# Side-chain swaps in a minibinder against a Cannabaceae cysteine proteinase inhibitor

The target is a cysteine proteinase inhibitor from Cannabaceae.

Target sequence: MEEVGILREVEGFENDPMIEELGRFAIDEHNKKENVNNGGSVLELVKIAYANQQEVVSGMMYYMQLHALDTDQGITFLYVSPVLVKSQDNSKEAQSLVLLRVLKDDD

Starting binder sequence: NPLPPAIIELLALLALLLRLVKHPSRLKEIGMDPSEAIEIADKAIEEAEKEYNKSKDPKNKQSFENIKKQLEEAKKKLEEIKKQ

Predicted structure:
Amino acid sequence: MEEVGILREVEGFENDPMIEELGRFAIDEHNKKENVNNGGSVLELVKIAYANQQEVVSGMMYYMQLHALDTDQGITFLYVSPVLVKSQDNSKEAQSLVLLRVLKDDD
Amino acid sequence: NPLPPAIIELLALLALLLRLVKHPSRLKEIGMDPSEAIEIADKAIEEAEKEYNKSKDPKNKQSFENIKKQLEEAKKKLEEIKKQ
């Protein structure tokens, strides 16, 4: 029986070019929406702090924990960022970018 | 058939909490004490229960119940961490 909803750590996420690409994609999608809607804050990806994956019917869901700098405030925040990679054509679909809290990362 | 946005967001929160349970030093790194992590878990559990009650699709109801169970288990472990 195939298990849906099992979260698995992405091994080697720190050095995985695909995970880096997905994190950057999520930030870029956020920035496009903020520019169009309200001239809001531009985020800069600081690092991918963690990543889980989950097989879904349409492909692979990646749940990333991102550190991102809000360039207007000069504050780095922790976000969770689910991104779907579709098995049909390997296209990416950002699901959400959820701000959790302020954080102070090491330099 | 994409997953409902509510399921995706709850799973993202569960992933965060599971990491914090597995690596408690990450709480200190982000300036979050165990009480704050427990509060996140409580709010996620409440949301999972609300979504369960709203849902009419049996598959979605099962998903919300499974997520709620996992959130409760994570919360229990965070409470044990807090006692240390």

All structures and binding effects described here are computed predictions, not measurements.

## Gly31 to Leu

The first mutant swaps binder Gly31, a loop residue whose backbone hydrogen-bonds to target Arg101, for leucine. The prediction for this swap is that binding is down. The mutant has no reliably modelled pose, so its contacts cannot explain the loss. The starting design is kept.

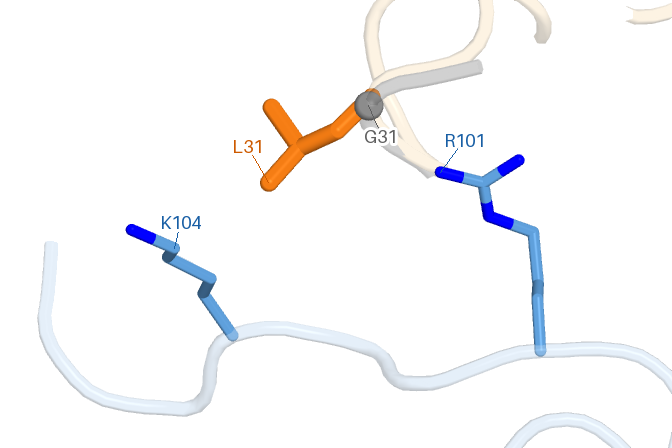
Gly31 to Leu near target Arg101 and Lys104, with the old residue in gray, the new one in orange and target residues in blue. In every panel, a dashed line is a polar contact in that particular model; the text follows the consensus of the predictions, so the two can differ.

## Glu36 to Asp

Binder Glu36, in helix 3, forms a salt bridge with target Arg101 and here becomes aspartate. For this swap, the computed verdict on binding is unfavorable. Again the binder cannot be placed with confidence. Aspartate keeps the charge but is one methylene shorter, so it may reach the arginine less easily. Glu36 stays.

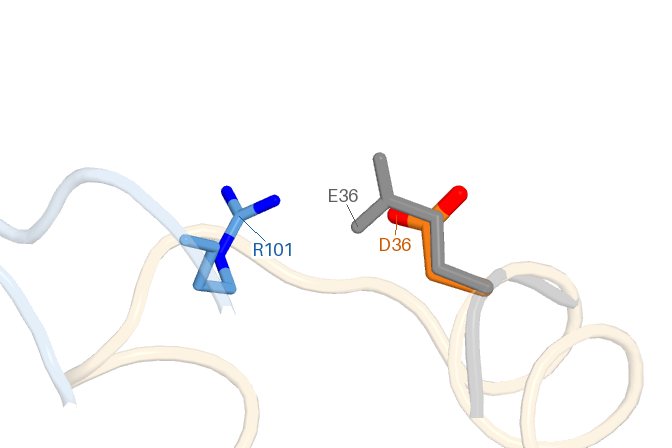
Glu36 to Asp beside target Arg101, with the mutant laid onto the earlier design's pose.

## Leu11 to Tyr

Binder Leu11, in helix 1, rests against target Tyr63. With tyrosine in its place, the binder is predicted to bind far better. Tyr11 keeps that contact and also reaches target Val4, Leu7 and Gln54. The broader packing probably accounts for the gain, which comes even though binder Arg19 loses its hydrogen bond to the backbone of target Ala49. This mutant becomes the best design so far.

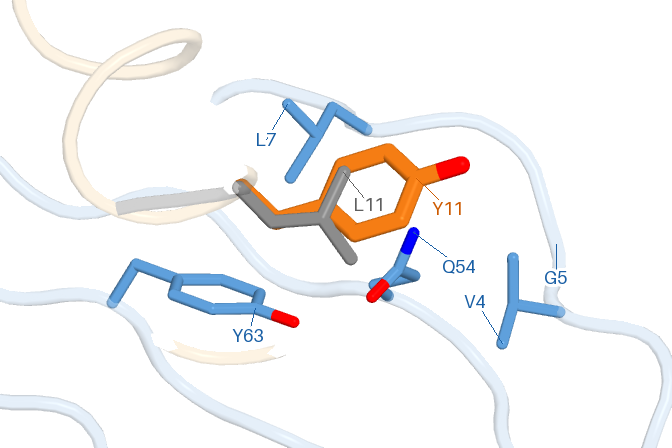
Leu11 to Tyr among target Val4, Gly5, Leu7, Gln54 and Tyr63.

## Tyr11 to Glu and Gly31 to Glu

Glutamate replaces both binder Tyr11, which lies against target Val4, Leu7, Gln54 and Tyr63, and binder Gly31, the backbone partner of target Arg101. Together the swaps greatly weaken predicted binding. Glu11 hydrogen-bonds to Gln54 and still meets Tyr63, but gives up Val4 and Leu7. Glu31 keeps the backbone bond and adds a salt bridge to target Lys104. Lost nonpolar packing at position 11 is a plausible cause, although the swaps are not separated. Neither is kept.

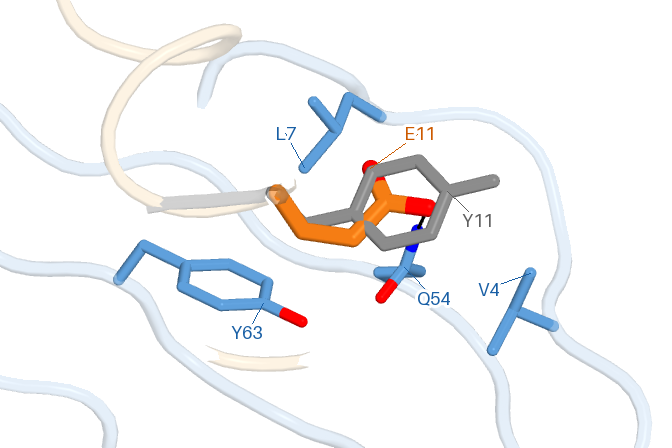
Tyr11 to Glu with target Val4, Leu7, Gln54 and Tyr63.

## Tyr11 to Arg

Binder Tyr11, covering the same target patch, now changes alone to arginine. The computed call is that binding is sharply down. Arg11 forms a salt bridge with target Glu3 and a hydrogen bond with Gln54, and stays on Tyr63, but leaves Val4 and Leu7. Binder Leu3 also loses target Val4, and binder Ala12 loses target Tyr63. New polar bonds appear to be a poor exchange for hydrophobic coverage here, and Tyr11 is retained.

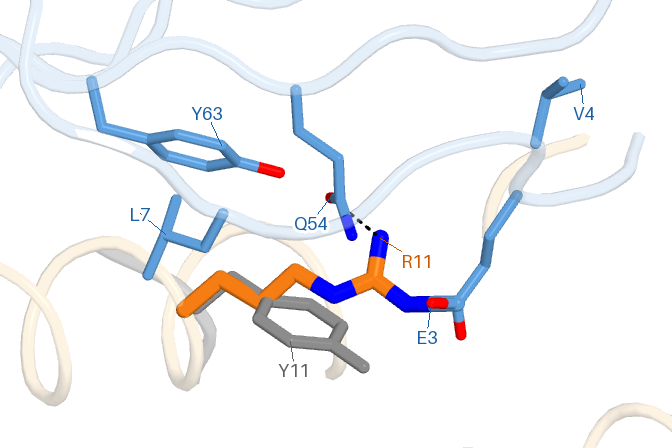
Tyr11 to Arg with target Glu3, Val4, Leu7, Gln54 and Tyr63.

## Leu16 to Phe

Binder Leu16, in helix 1, touches target Gln65 and Leu100 and is swapped for phenylalanine. The modelled verdict on binding is favorable. Phe16 keeps both neighbors and adds target Leu78, suggesting a better fit to the leucines on these strands. Elsewhere, binder Glu9 meets target Val98, binder Ala15 meets target Leu7, and binder Arg19 regains its bond to target Ala49. This is now the best design so far.

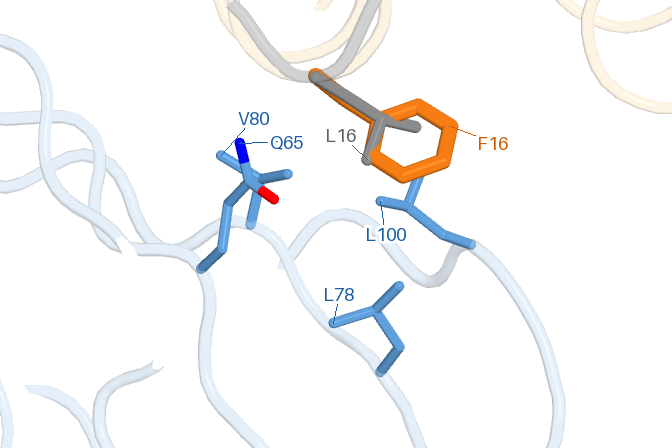
Leu16 to Phe against target Gln65, Leu78, Val80 and Leu100.

## Leu18 to Ile

Binder Leu18, in helix 1, only grazes target Leu7. With isoleucine in place, the binder is expected to bind about as well. Ile18 makes the same marginal contact, so the branching of this side chain probably matters little. Leu18 is kept.

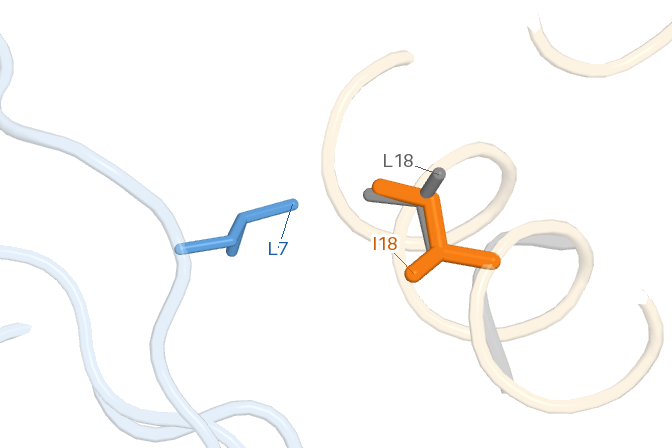
Leu18 to Ile near target Leu7.

## Ala15 to Gln

Binder Ala15, in helix 1, sits against target Leu7 and Asn52. Swapping it for glutamine greatly weakens modelled binding. The binder shifts on the target, Gln15 lies against target Pro82 instead, and binder Arg19 loses its hydrogen bond to target Gln65. The original pose likely has no room for a longer, polar side chain here. Ala15 stays.

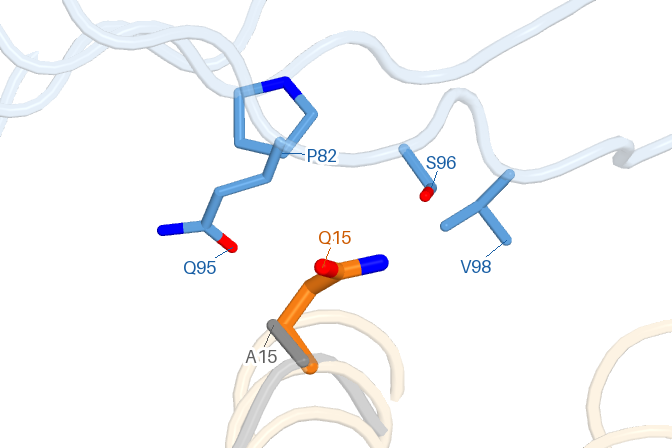
Ala15 to Gln with target Pro82, Gln95, Ser96 and Val98, the old binder laid onto the new pose.

## Leu14 to Met

Methionine replaces binder Leu14, a helix 1 residue in contact with target Leu7. The prediction is that binding is essentially flat. Met14 touches the same leucine, and either hydrophobic side chain seems able to cover it. The swap is not carried forward.

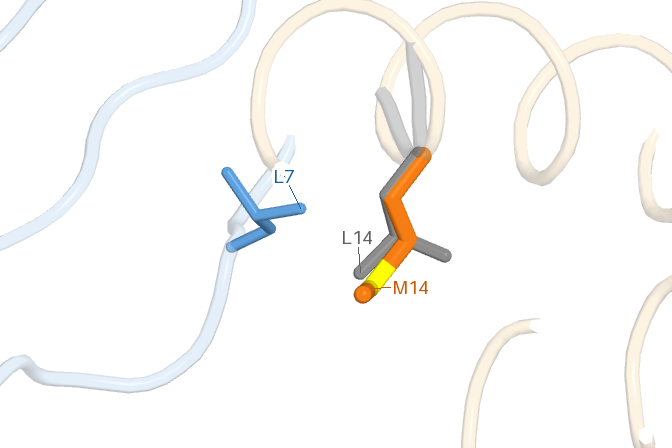
Leu14 to Met beside target Leu7.

## Tyr11 to Phe

Swapping binder Tyr11 for phenylalanine removes the hydroxyl from the ring that meets target Val4, Leu7, Gln54 and Tyr63. The computed verdict on binding is neutral. Phe11 keeps all these neighbors, which suggests that tyrosine contributes through packing and has little need of its hydroxyl. The best design so far retains Tyr11.

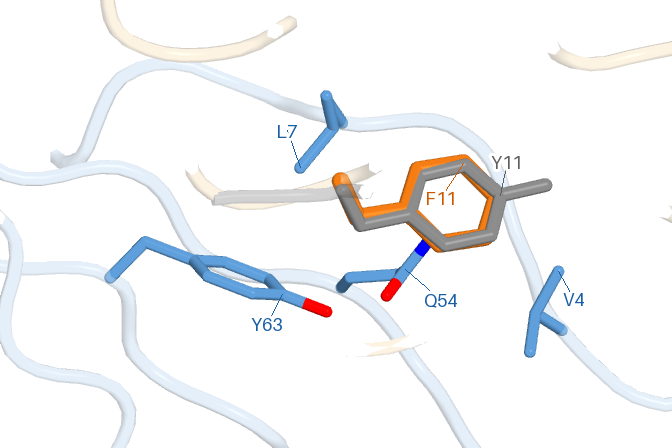
Tyr11 to Phe among target Val4, Leu7, Gln54 and Tyr63.

## Arg19 to Ser and Ser63 to Ile

Binder Arg19, in helix 1, lies along target Ala49 and Tyr50 and hydrogen-bonds to the Ala49 backbone and to Gln65. Binder Ser63, in helix 4, just brushes target Glu2. With serine at 19 and isoleucine at 63, the binder is predicted to bind better.

Ser19 gives up Ala49 but keeps Tyr50 and the Gln65 bond, while Ile63 only skims target Glu3 and Val4. Binder His23 and Arg26 now rest on target Tyr50, and His23 hydrogen-bonds to target Glu9. The smaller serine may let these neighbors approach, but neither swap can be credited alone. Both enter the best design so far.

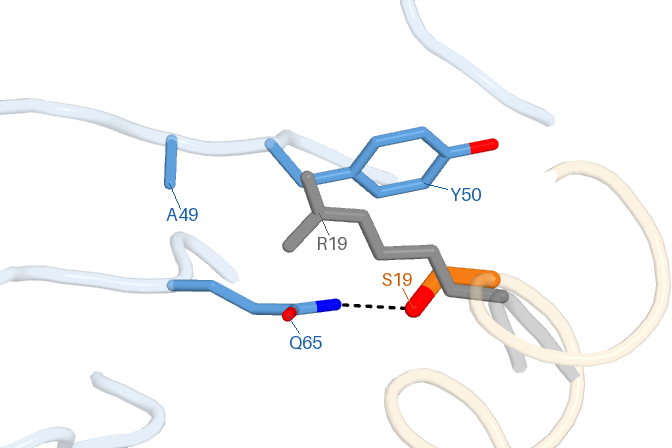
Arg19 to Ser with target Ala49, Tyr50 and Gln65.

## Tyr11 to Ile and Gly31 to Asp

Binder Tyr11, on target Val4, Leu7, Gln54 and Tyr63, becomes isoleucine, and binder Gly31, bonded to target Arg101, becomes aspartate. The pair leaves predicted binding about as it is. Asp31 preserves the backbone bond. Ile11 loses Val4 but keeps the rest, including Leu7, which leucine, glutamate and arginine at this position all lack. Reaching Leu7 may therefore matter more than having a ring, though the second swap could mask a cost. Neither is adopted.

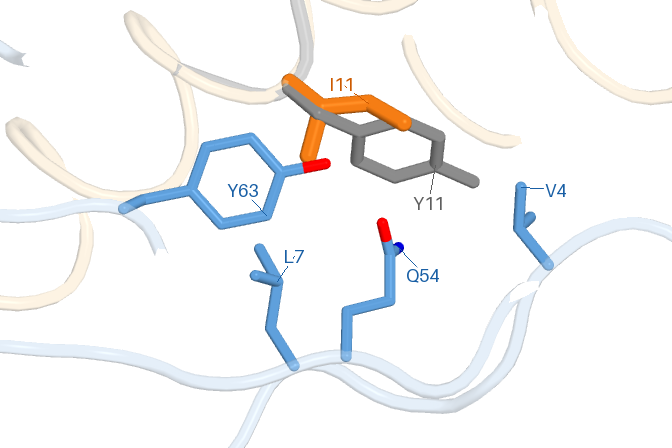
Tyr11 to Ile with target Val4, Leu7, Gln54 and Tyr63.

## Arg26 to Phe

Binder Arg26, in helix 2, leans on target Tyr50 and hydrogen-bonds to target Gln65. For its swap to phenylalanine, the computed call is that binding is roughly flat. Phe26 keeps Tyr50 but cannot make the hydrogen bond, and binder Ala12 gains contact with target Val98. The bond may be worth little, or packing may offset its loss. Arg26 remains.

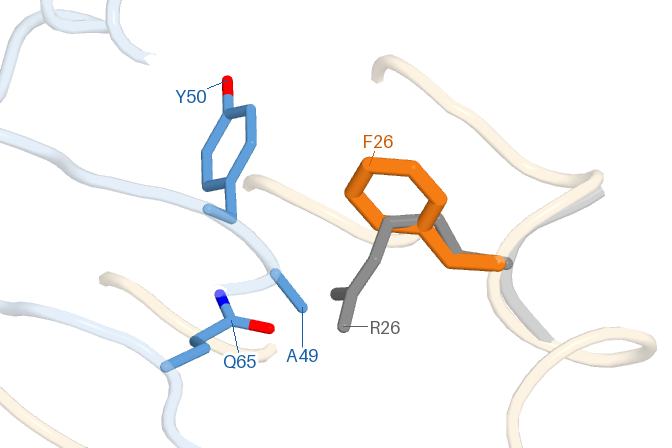
Arg26 to Phe near target Ala49, Tyr50 and Gln65.

## Arg26 to Leu and Ile81 to Glu

Leucine replaces binder Arg26, the partner of target Tyr50 and Gln65, and glutamate replaces binder Ile81, a helix 4 residue without a consistent target contact. The predicted verdict on binding is neutral. Leu26 scarcely reaches Tyr50, Glu81 finds no lasting partner, and binder Leu13 picks up target Val98. The contacts of Arg26 again seem dispensable. The best design so far is unchanged.

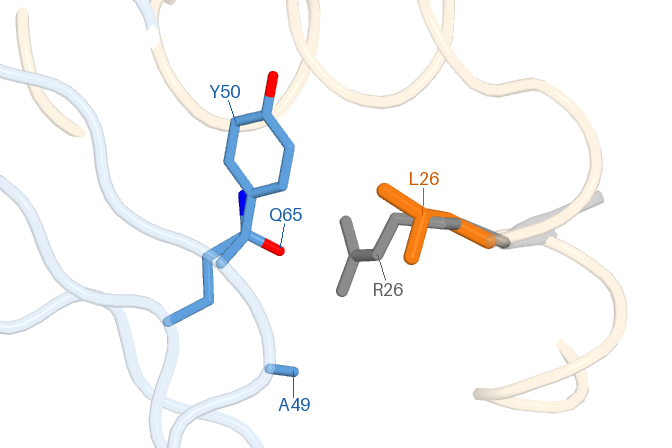
Arg26 to Leu near target Ala49, Tyr50 and Gln65.

## His23 to Lys and Lys28 to Pro

Binder His23, in a loop, hydrogen-bonds to target Glu9 and touches target Tyr50, whereas binder Lys28, in helix 2, does not regularly meet the target. With lysine at 23 and proline at 28, the binder is expected to bind much the same. Lys23 keeps Tyr50 and forms a salt bridge with Glu9, apparently a comparable interaction. Pro28 also lacks a stable target contact. Neither swap is kept.

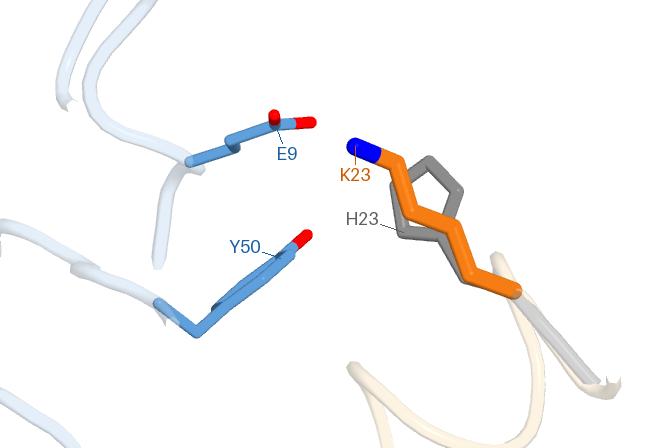
His23 to Lys with target Glu9 and Tyr50.

## Lys22 to Tyr and Gly31 to Tyr

Tyrosine replaces binder Lys22, a helix 1 residue salt-bridged to target Glu9, and binder Gly31, bonded to target Arg101. These swaps leave modelled binding about where it was. Tyr22 has no persistent partner, while Tyr31 keeps the backbone bond and lies against target Lys104. Binder His23 gains a hydrogen bond to target Tyr50. The gains may balance the lost salt bridge, or all may be minor. Bulk alone at position 31 seems not to explain the earlier leucine result. Both swaps are set aside.

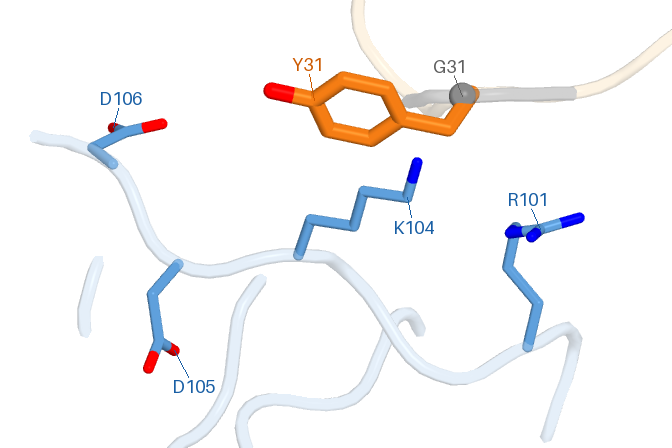
Gly31 to Tyr with target Arg101, Lys104, Asp105 and Asp106.

## Phe16 to Ile

Binder Phe16, which in the best design so far contacts target Leu78 and Leu100, becomes isoleucine. The prediction is that binding is about level. Ile16 keeps both leucines and adds target Gln65 and Val80, while binder Ala12 loses target Tyr63. Like phenylalanine, and unlike the original leucine, isoleucine reaches Leu78, which may be the important feature. Phe16 is retained.

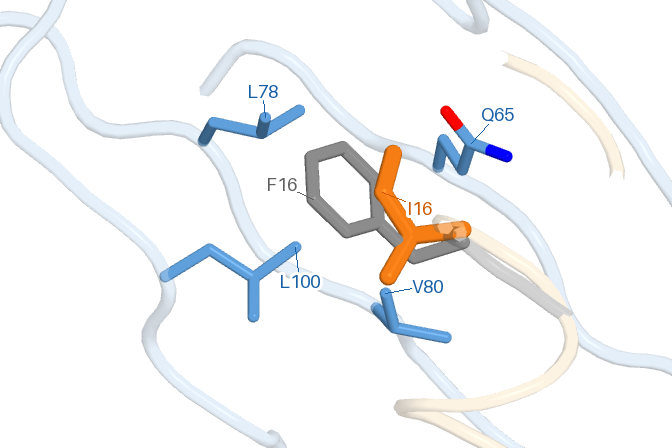
Phe16 to Ile against target Gln65, Leu78, Val80 and Leu100.

## The best design and what the predictions favor

The best design overall carries Leu11 to Tyr, Leu16 to Phe, Arg19 to Ser and Ser63 to Ile. It is predicted to bind far better than the start, with a confidently modelled interface.

Final binder sequence: NPLPPAIIELYALLAFLLSLVKHPSRLKEIGMDPSEAIEIADKAIEEAEKEYNKSKDPKNKQIFENIKKQLEEAKKKLEEIKKQ

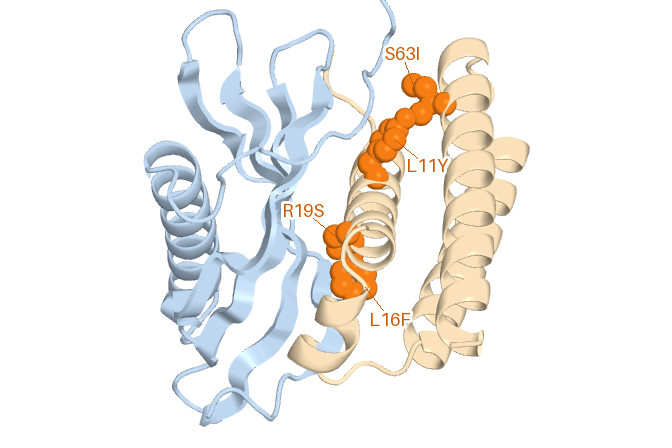
The final complex, with the target in pale blue, the binder in pale orange and the side chains that differ from the start as orange spheres.

The predictions favor a hydrophobic face on binder helix 1, laid across the target's strands and N-terminal loop. Binder position 11 does best with a largely nonpolar side chain spanning target Leu7, Gln54 and Tyr63: tyrosine, phenylalanine or possibly isoleucine. Position 16 favors phenylalanine or isoleucine reaching target Leu78 and Leu100. Between them, a small alanine suits position 15, and position 14 accepts leucine or methionine.

Around this core, the models favor binder Ser19 bonded to target Gln65, tested only together with Ile63, and a full-length glutamate at binder position 36 facing target Arg101. Binder positions 18, 22, 23 and 26 appear tolerant, while position 31 gives mixed results. The predictions argue against a charge at position 11, glutamine at 15, aspartate at 36 and, at least in the starting design, leucine at 31.